Q: The target is bacterial copper-exporting P-type ATPase A, possibly a single domain of it: MAKVVELAIEGMTCEHCVNSVTKALRSVPGVREAHVSLEAKSARVEGDDFDPQALVSAVREEGYEASLKA

The starting antibody Fv, numbered sequentially along each chain, is: VH: EVQLLESGGGLVQPGGSLRLSCAASGFTSNYYLMNWVRQAPGKGLEWVSSIRSVGGYTYYADSLKGRFTISRDNSKNTLYLQMNSLRAEDTAVYYCARRDRFGLSIWGQGTLVTVSS VL: QSVLTQPPSASGTPGQRVTISCTGTSSDVIEDNDVSWYQQLPGTAPKLLIYGDDKRASGVPNRFSGSKSGTSASLAISGLRSEDFADYYCGTFDYDKHRWVFGGGTRLEIK

Folding the sequences together gives this model.
Amino acid sequence: MAKVVELAIEGMTCEHCVNSVTKALRSVPGVREAHVSLEAKSARVEGDDFDPQALVSAVREEGYEASLKA
Amino acid sequence: EVQLLESGGGLVQPGGSLRLSCAASGFTSNYYLMNWVRQAPGKGLEWVSSIRSVGGYTYYADSLKGRFTISRDNSKNTLYLQMNSLRAEDTAVYYCARRDRFGLSIWGQGTLVTVSS
Amino acid sequence: QSVLTQPPSASGTPGQRVTISCTGTSSDVIEDNDVSWYQQLPGTAPKLLIYGDDKRASGVPNRFSGSKSGTSASLAISGLRSEDFADYYCGTFDYDKHRWVFGGGTRLEIK
């Protein structure tokens, strides 16, 4: 089923960081789109049948702190 | 002090099996993408396999054709590479390496695998 | 064939400057992804030298520098010293296939 998940992300300081996090989120199976905002310190992820905790892990593997938004 | 230490290499016949270990200290390895990278004598670096920090997702070089399995034991903070159906071209020094936001920033010293009759 | 192409060798004399290239052979692997450089001294494990295209890893002297333009990246070593004799590898992380891609390596000799 289609779903949307938002993450809070800490530690991004530039557009280069945004690009890396975007690629990492899109690498999670089932993700179709990921939109990362440096200003909002957040990401919005859309897709089907992806694991929200895998998104958190993907961001942490890039070296940033992440949590799911309620 | 952050360290990686490989072990388990040795001489093995073609068609045989070996299991390599990579003991991590100074950090919790299952929070990182962990990698095996090999280097045949006189050759360059070749990525072998990766395991993600969560979910147990694993990735392998196409050339391995399912002969190798990466795994980990969180209770021992240790990464493994099970190598089956070994061939002469698998002869190499095998390194484990940790990926972080800087790249492959932590490497072990390597363990030599020699596949020869 | 490697997706990343490096010259197999380079040489220089003490005090000179040398540049080692790393060029993508298909798609814009270099342009879209961070390039890192690794130094491998004889008989030792690789060591991270440069990350994020142009940033030095901790403890790396400022005579090592990285740059990237288009589909090509470069490692420059100025003030060459005999201890710089090593193999040098560029690498990128391919997010689509979740794998590392390395260049073929460049053997730097100090004459």

A: Every structure and binding effect described here is a computational prediction, not a measurement.

Q: The first candidate combines heavy-chain Arg52Ser and Ser53Asn in CDR-H2. Arg52 hydrogen-bonds to target Ser27 and forms a salt bridge with target Glu61, which Ser53 also hydrogen-bonds and rests against. How does the pair change affinity?

A: It is predicted to lower it sharply, so the starting design remains the template. No reliable bound arrangement emerges. Disrupting the grip on Glu61 is a plausible cause, but neither swap can be blamed individually.

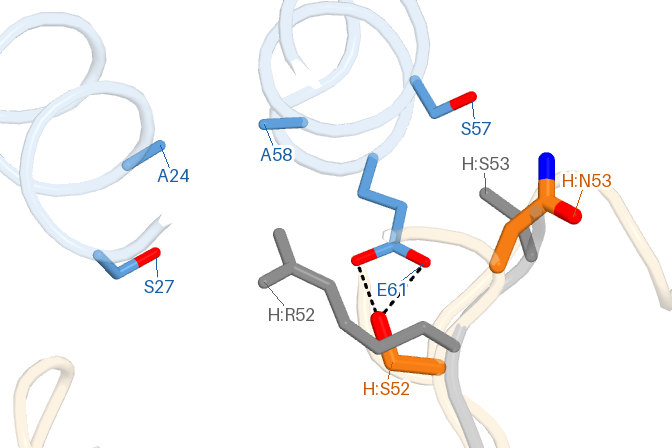
Heavy-chain Arg52Ser and Ser53Asn near target Ser27 and Glu61, with old side chains gray, new ones orange and target residues blue. Throughout, dashed lines are the polar contacts of just the one model drawn; a bond that most other predictions lack is treated as absent in the text.

Q: Heavy-chain Tyr32, in CDR-H1, has no consistent target contact. Does Tyr32Gly confer improved recognition?

A: No, predicted recognition worsens. Glycine makes no contact either, and although heavy-chain Tyr31 and Arg101 gain some packing, light-chain Asn33 loses its hydrogen bond to target Lys23. The ring may support the loop's shape, which flexible glycine could not.

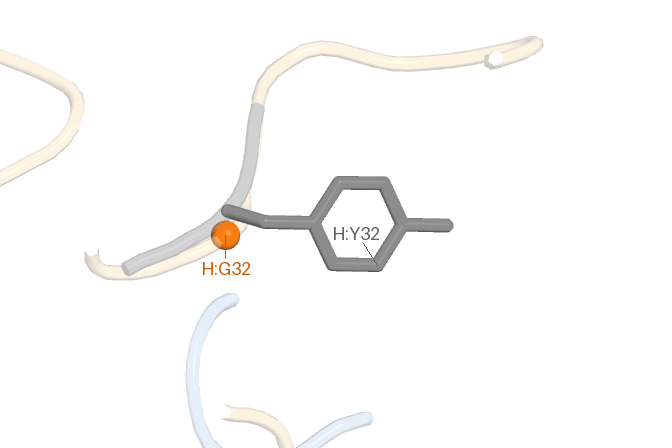
Heavy-chain Tyr32Gly, with no target residue near enough to draw.

Q: Heavy-chain Arg101, in CDR-H3, lies against target Gly63. Is binding preserved, improved or reduced following Arg101Ile?

A: Reduced, in the prediction. Isoleucine keeps no lasting contact. A shorter, branched hydrocarbon probably suits this spot, beside acidic target Glu62, less well than a long, positive side chain.

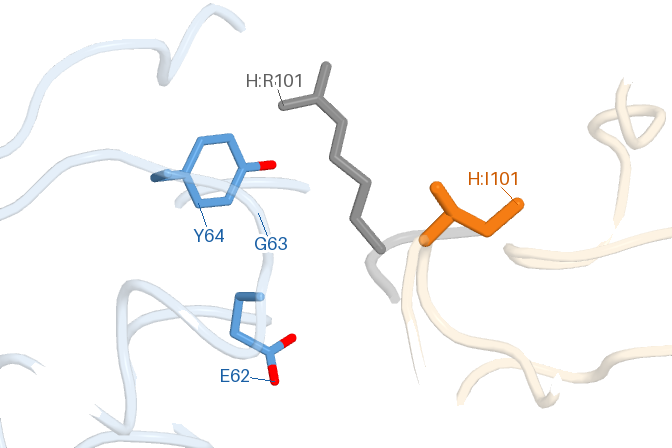
Heavy-chain Arg101Ile with target Glu62, Gly63 and Tyr64.

Q: How does Arg101Lys, replacing that same arginine against Gly63, change affinity?

A: It probably leaves it unchanged, and the template keeps arginine. Lysine only grazes target Glu62 and Tyr64, but its computed tolerance fits the idea that length and charge matter here.

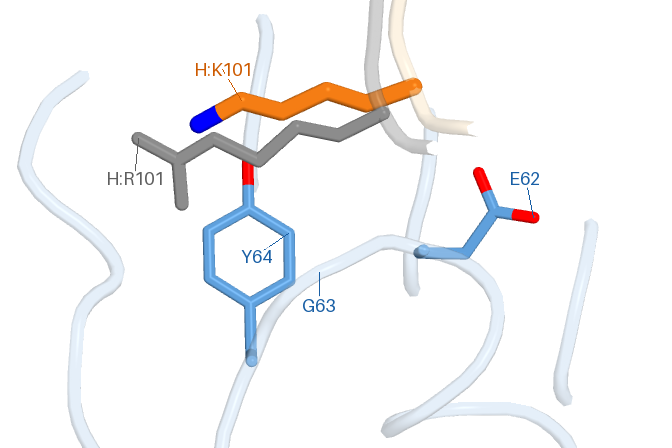
Heavy-chain Arg101Lys with target Glu62, Gly63 and Tyr64.

Q: Light-chain Lys55, in CDR-L2, makes no regular contact with the target. Does Lys55Glu improve recognition?

A: No, predicted recognition is unaffected, and the swap is not kept. Glutamate also stays clear of the target, which may explain why reversing the charge matters little. Heavy-chain Ser53 and Val54 gain hydrogen bonds to target Ser57 without evident benefit.

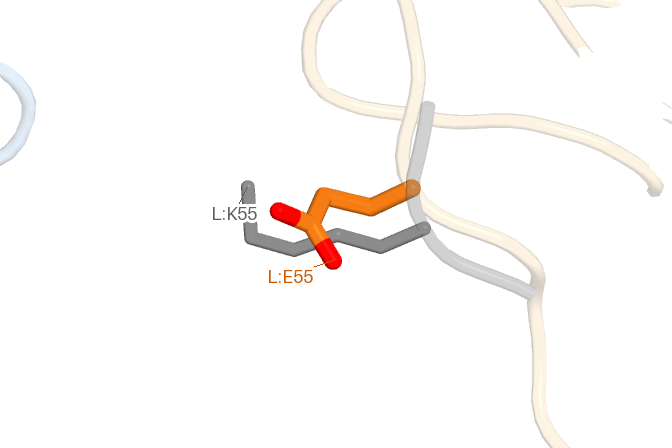
Light-chain Lys55Glu, with no target residue within drawing range.

Q: Light-chain Asn33, in CDR-L1, hydrogen-bonds to target Lys23. Is binding preserved, improved or reduced following Asn33Gln?

A: Predicted binding is preserved, and the template stands. The longer glutamine just brushes Lys23, suggesting that this hydrogen bond contributes little.

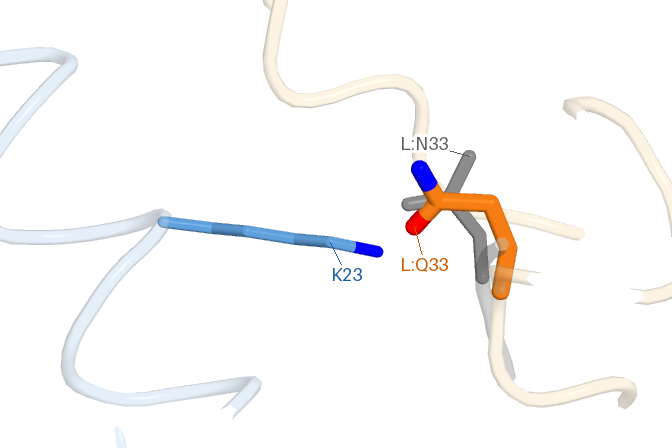
Light-chain Asn33Gln beside target Lys23.

Q: Heavy-chain Arg99, in CDR-H3, forms a salt bridge with target Glu62, while light-chain Val29, in CDR-L1, has no stable contact. How do Arg99Lys and Val29Ile together change affinity?

A: They are predicted to raise it, and both enter the template. Lys99 keeps the salt bridge, and Ile29 stays off the target. Heavy-chain Tyr31 now packs against target Arg60 and makes a backbone-to-backbone hydrogen bond with Glu61, while heavy-chain Val54 meets Ala58. Heavy-chain Tyr57 leaves target Pro29, and light-chain Asn33 loses its bond to Lys23. The antibody may settle more favorably, though neither swap can be credited alone.

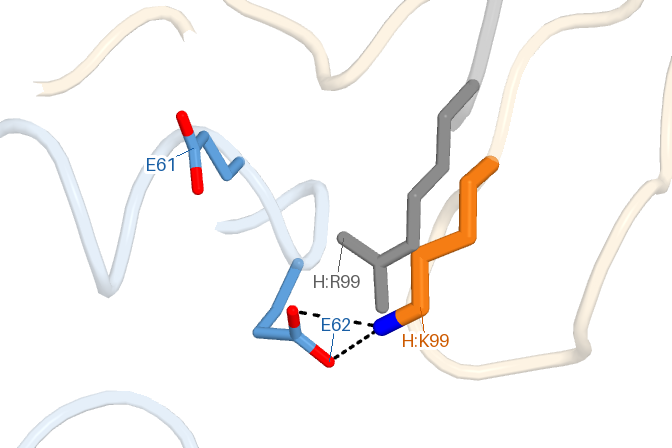
Heavy-chain Arg99Lys with target Glu61 and Glu62.

Q: Light-chain Tyr95, in CDR-L3, sits against target Lys23, Ala24 and Glu62, and hydrogen-bonds to Glu62. Does Tyr95Met confer improved recognition?

A: No, modelled recognition worsens. Methionine touches the same residues but loses the hydrogen bond, and heavy-chain contacts with target Cys17, Arg60 and Glu61 also go. The site seems to favor tyrosine's combination of a rigid ring and a hydroxyl.

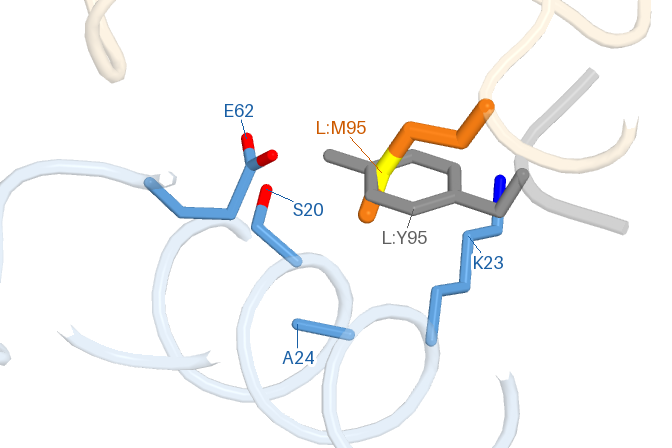
Light-chain Tyr95Met among target Ser20, Lys23, Ala24 and Glu62.

Q: Heavy-chain Tyr31, in CDR-H1, has that packing against target Arg60 and the backbone bond to Glu61. Is binding preserved, improved or reduced following Tyr31Ser?

A: It is expected to be reduced. Serine scarcely reaches either residue. Heavy-chain Val54 also leaves target Ala58, and light-chain Lys55 loses a contact it makes with His16 in this template. A small side chain may leave this edge poorly supported.

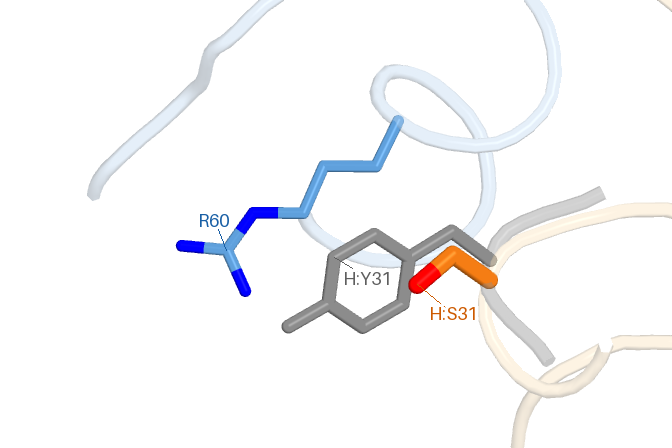
Heavy-chain Tyr31Ser near target Arg60.

Q: Another candidate pairs heavy-chain Tyr31Asn, at that same Arg60 and Glu61 contact, with Leu33His, where leucine lightly touches target Glu61. How does affinity change?

A: The prediction is that it falls. Both new residues merely skim Glu61. Packing appears at target Ser27, Pro29 and Ala54, but heavy-chain Val54 loses its backbone bond to Glu61, and contacts with His16 and Cys17 vanish. Shortening residue 31 could again be responsible, although the histidine may contribute.

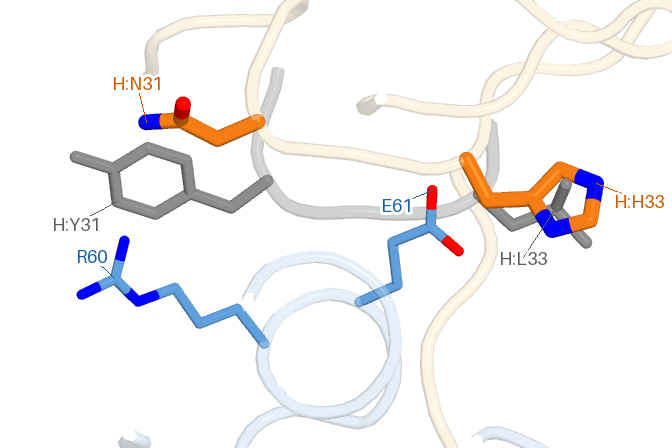
Heavy-chain Tyr31Asn and Leu33His near target Arg60 and Glu61.

Q: Heavy-chain Arg52 hydrogen-bonds to target Ser27 and lies along Glu61, forming a salt bridge. Does Arg52Met improve recognition?

A: No, predicted recognition is far worse. Methionine rests on target Ala58 and makes neither polar interaction. Heavy-chain Val54 loses its hold on Ala58 and Glu61, though Tyr57 regains target Pro29. Length alone appears insufficient without arginine's charged, hydrogen-bonding tip.

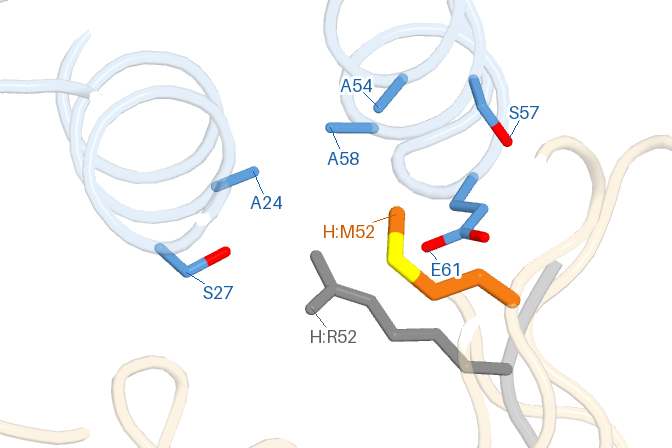
Heavy-chain Arg52Met with target residues including Ser27, Ala58 and Glu61.

Q: Heavy-chain Val54, in CDR-H2, contacts target Ser57 and Ala58, and its backbone hydrogen-bonds to Glu61. Is binding preserved, improved or reduced following Val54Tyr?

A: Predicted binding is improved, and Tyr54 joins the template. It spreads across target Asp51, Gln53, Ala54 and Ser57 and hydrogen-bonds to Asp51. Heavy-chain Arg52 gains a bond to the Ser27 backbone, and Tyr57 returns to Pro29. These gains apparently outweigh losing the Arg52 salt bridge with Glu61 and heavy-chain Tyr31's firm contacts. The ring probably helps by covering helix surface beyond valine's reach.

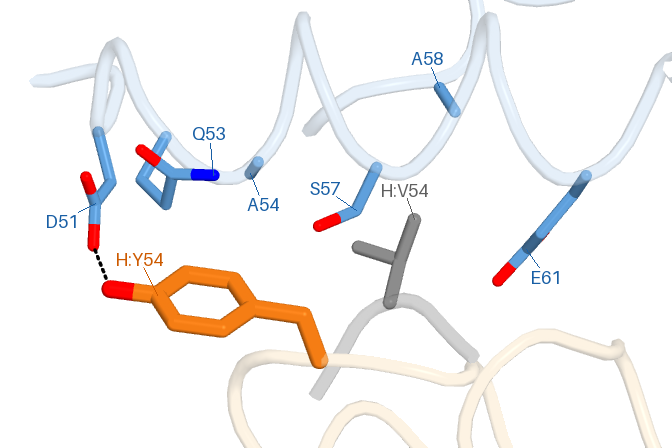
Heavy-chain Val54Tyr with target residues including Asp51, Gln53, Ala54 and Ser57.

Q: In CDR-H3, heavy-chain Asp100 grazes target Glu61, and Arg101 now packs against Glu62. How do Asp100Glu and Arg101Lys together change affinity?

A: They probably lower it. Glu100 has no persistent contact, and Lys101 only brushes target Glu61, Glu62 and Tyr64. Heavy-chain Arg52 regains its salt bridge but loses the Ser27 backbone bond. Lysine alone was tolerated in the predictions, which casts suspicion on the longer acid near an acidic patch, but that was in a different template.

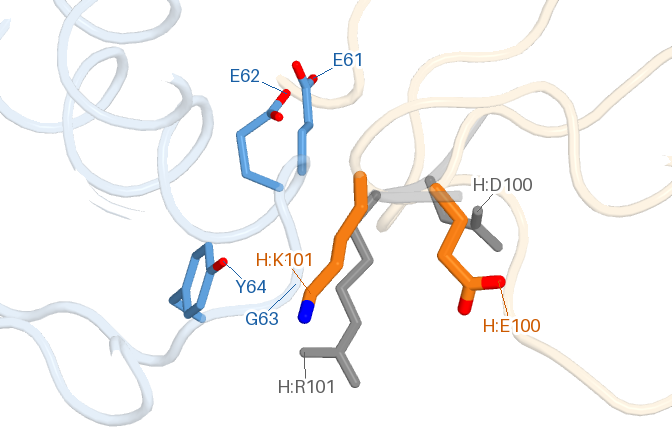
Heavy-chain Asp100Glu and Arg101Lys with target Glu61, Glu62, Gly63 and Tyr64.

Q: Heavy-chain Tyr31 now makes only glancing contact with target Arg60 and Glu61. Does Tyr31Arg confer improved recognition?

A: Yes, computed recognition improves, and Arg31 is carried into the template. The contacts do not explain why: arginine lies near the like charge of Arg60, normally unfavorable. Longer-range attraction to target Glu61 and Glu62 is one possibility.

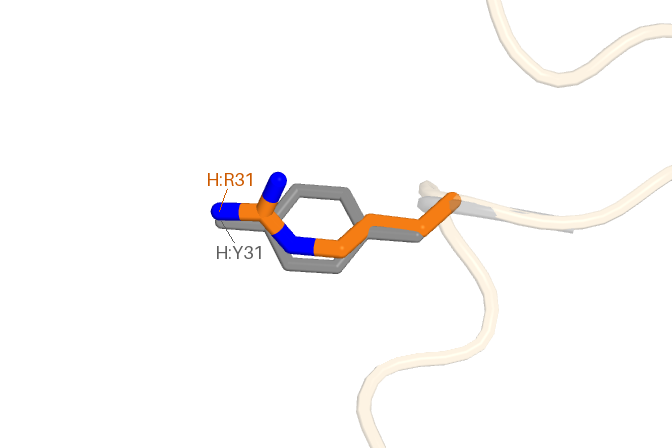
Heavy-chain Tyr31Arg, shown without target residues because none is close enough to draw.

Q: Heavy-chain Leu33, in CDR-H1, only just reaches target Glu61. Is binding preserved, improved or reduced following Leu33Arg?

A: Reduced, according to the prediction, so leucine stays. Yet Arg33 packs against Glu61 and forms a salt bridge, heavy-chain Arg52 does likewise, and Arg101 bonds to the target Glu62 backbone. These contacts do not account for the decline. Crowding positive charges, or burying a polar group in place of leucine, may cost more than they return.

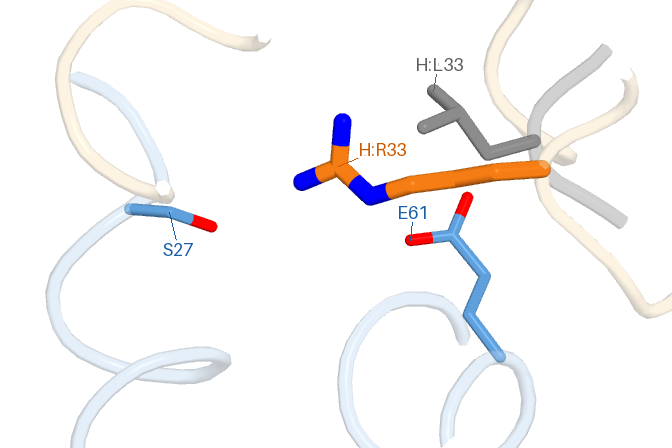
Heavy-chain Leu33Arg with target Ser27 and Glu61.

Q: Which design is best overall?

A: The one carrying heavy-chain Tyr31Arg, Val54Tyr and Arg99Lys with light-chain Val29Ile. It has a confidently modelled interface and is predicted to bind far better than the start. Its sequence is: VH: EVQLLESGGGLVQPGGSLRLSCAASGFTSNRYLMNWVRQAPGKGLEWVSSIRSYGGYTYYADSLKGRFTISRDNSKNTLYLQMNSLRAEDTAVYYCARKDRFGLSIWGQGTLVTVSS VL: QSVLTQPPSASGTPGQRVTISCTGTSSDIIEDNDVSWYQQLPGTAPKLLIYGDDKRASGVPNRFSGSKSGTSASLAISGLRSEDFADYYCGTFDYDKHRWVFGGGTRLEIK

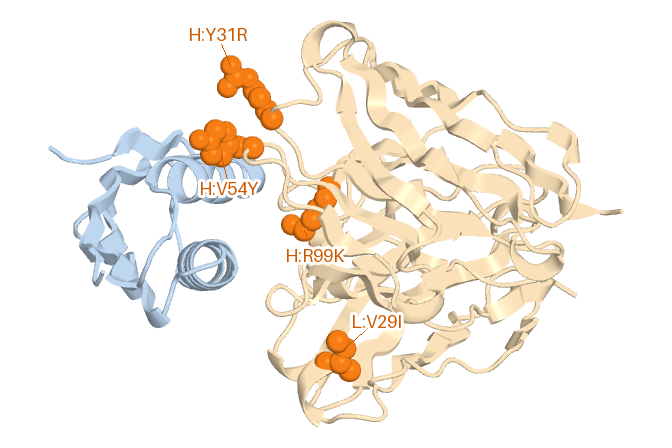
The final complex, with the target pale blue, the antibody pale orange and side chains that differ from the start as orange spheres.

Q: What does this target want from a binder?

A: The predictions favor arginine at heavy-chain 52, hydrogen-bonding to target Ser27, beside Ser53, which holds Glu61. They favor tyrosines that both pack and hydrogen-bond: heavy-chain 54 at target Asp51 and the adjoining helix, and light-chain 95 across Lys23, Ala24 and Glu62. Long, positive side chains at heavy-chain 99 and 101 suit Glu62, and arginine is preferred at heavy-chain 31 for unclear reasons. Light-chain Asp32 and Asp34 bond to target Lys23 and His16, and heavy-chain Tyr57 covers Pro29, though their importance is untested.

The predictions argue against hydrophobic replacements at heavy-chain 52 and 101 or light-chain 95, a small residue at heavy-chain 31, and glycine at heavy-chain 32. They also discourage arginine at heavy-chain 33, where extra salt bridges to Glu61 accompany weaker predicted binding.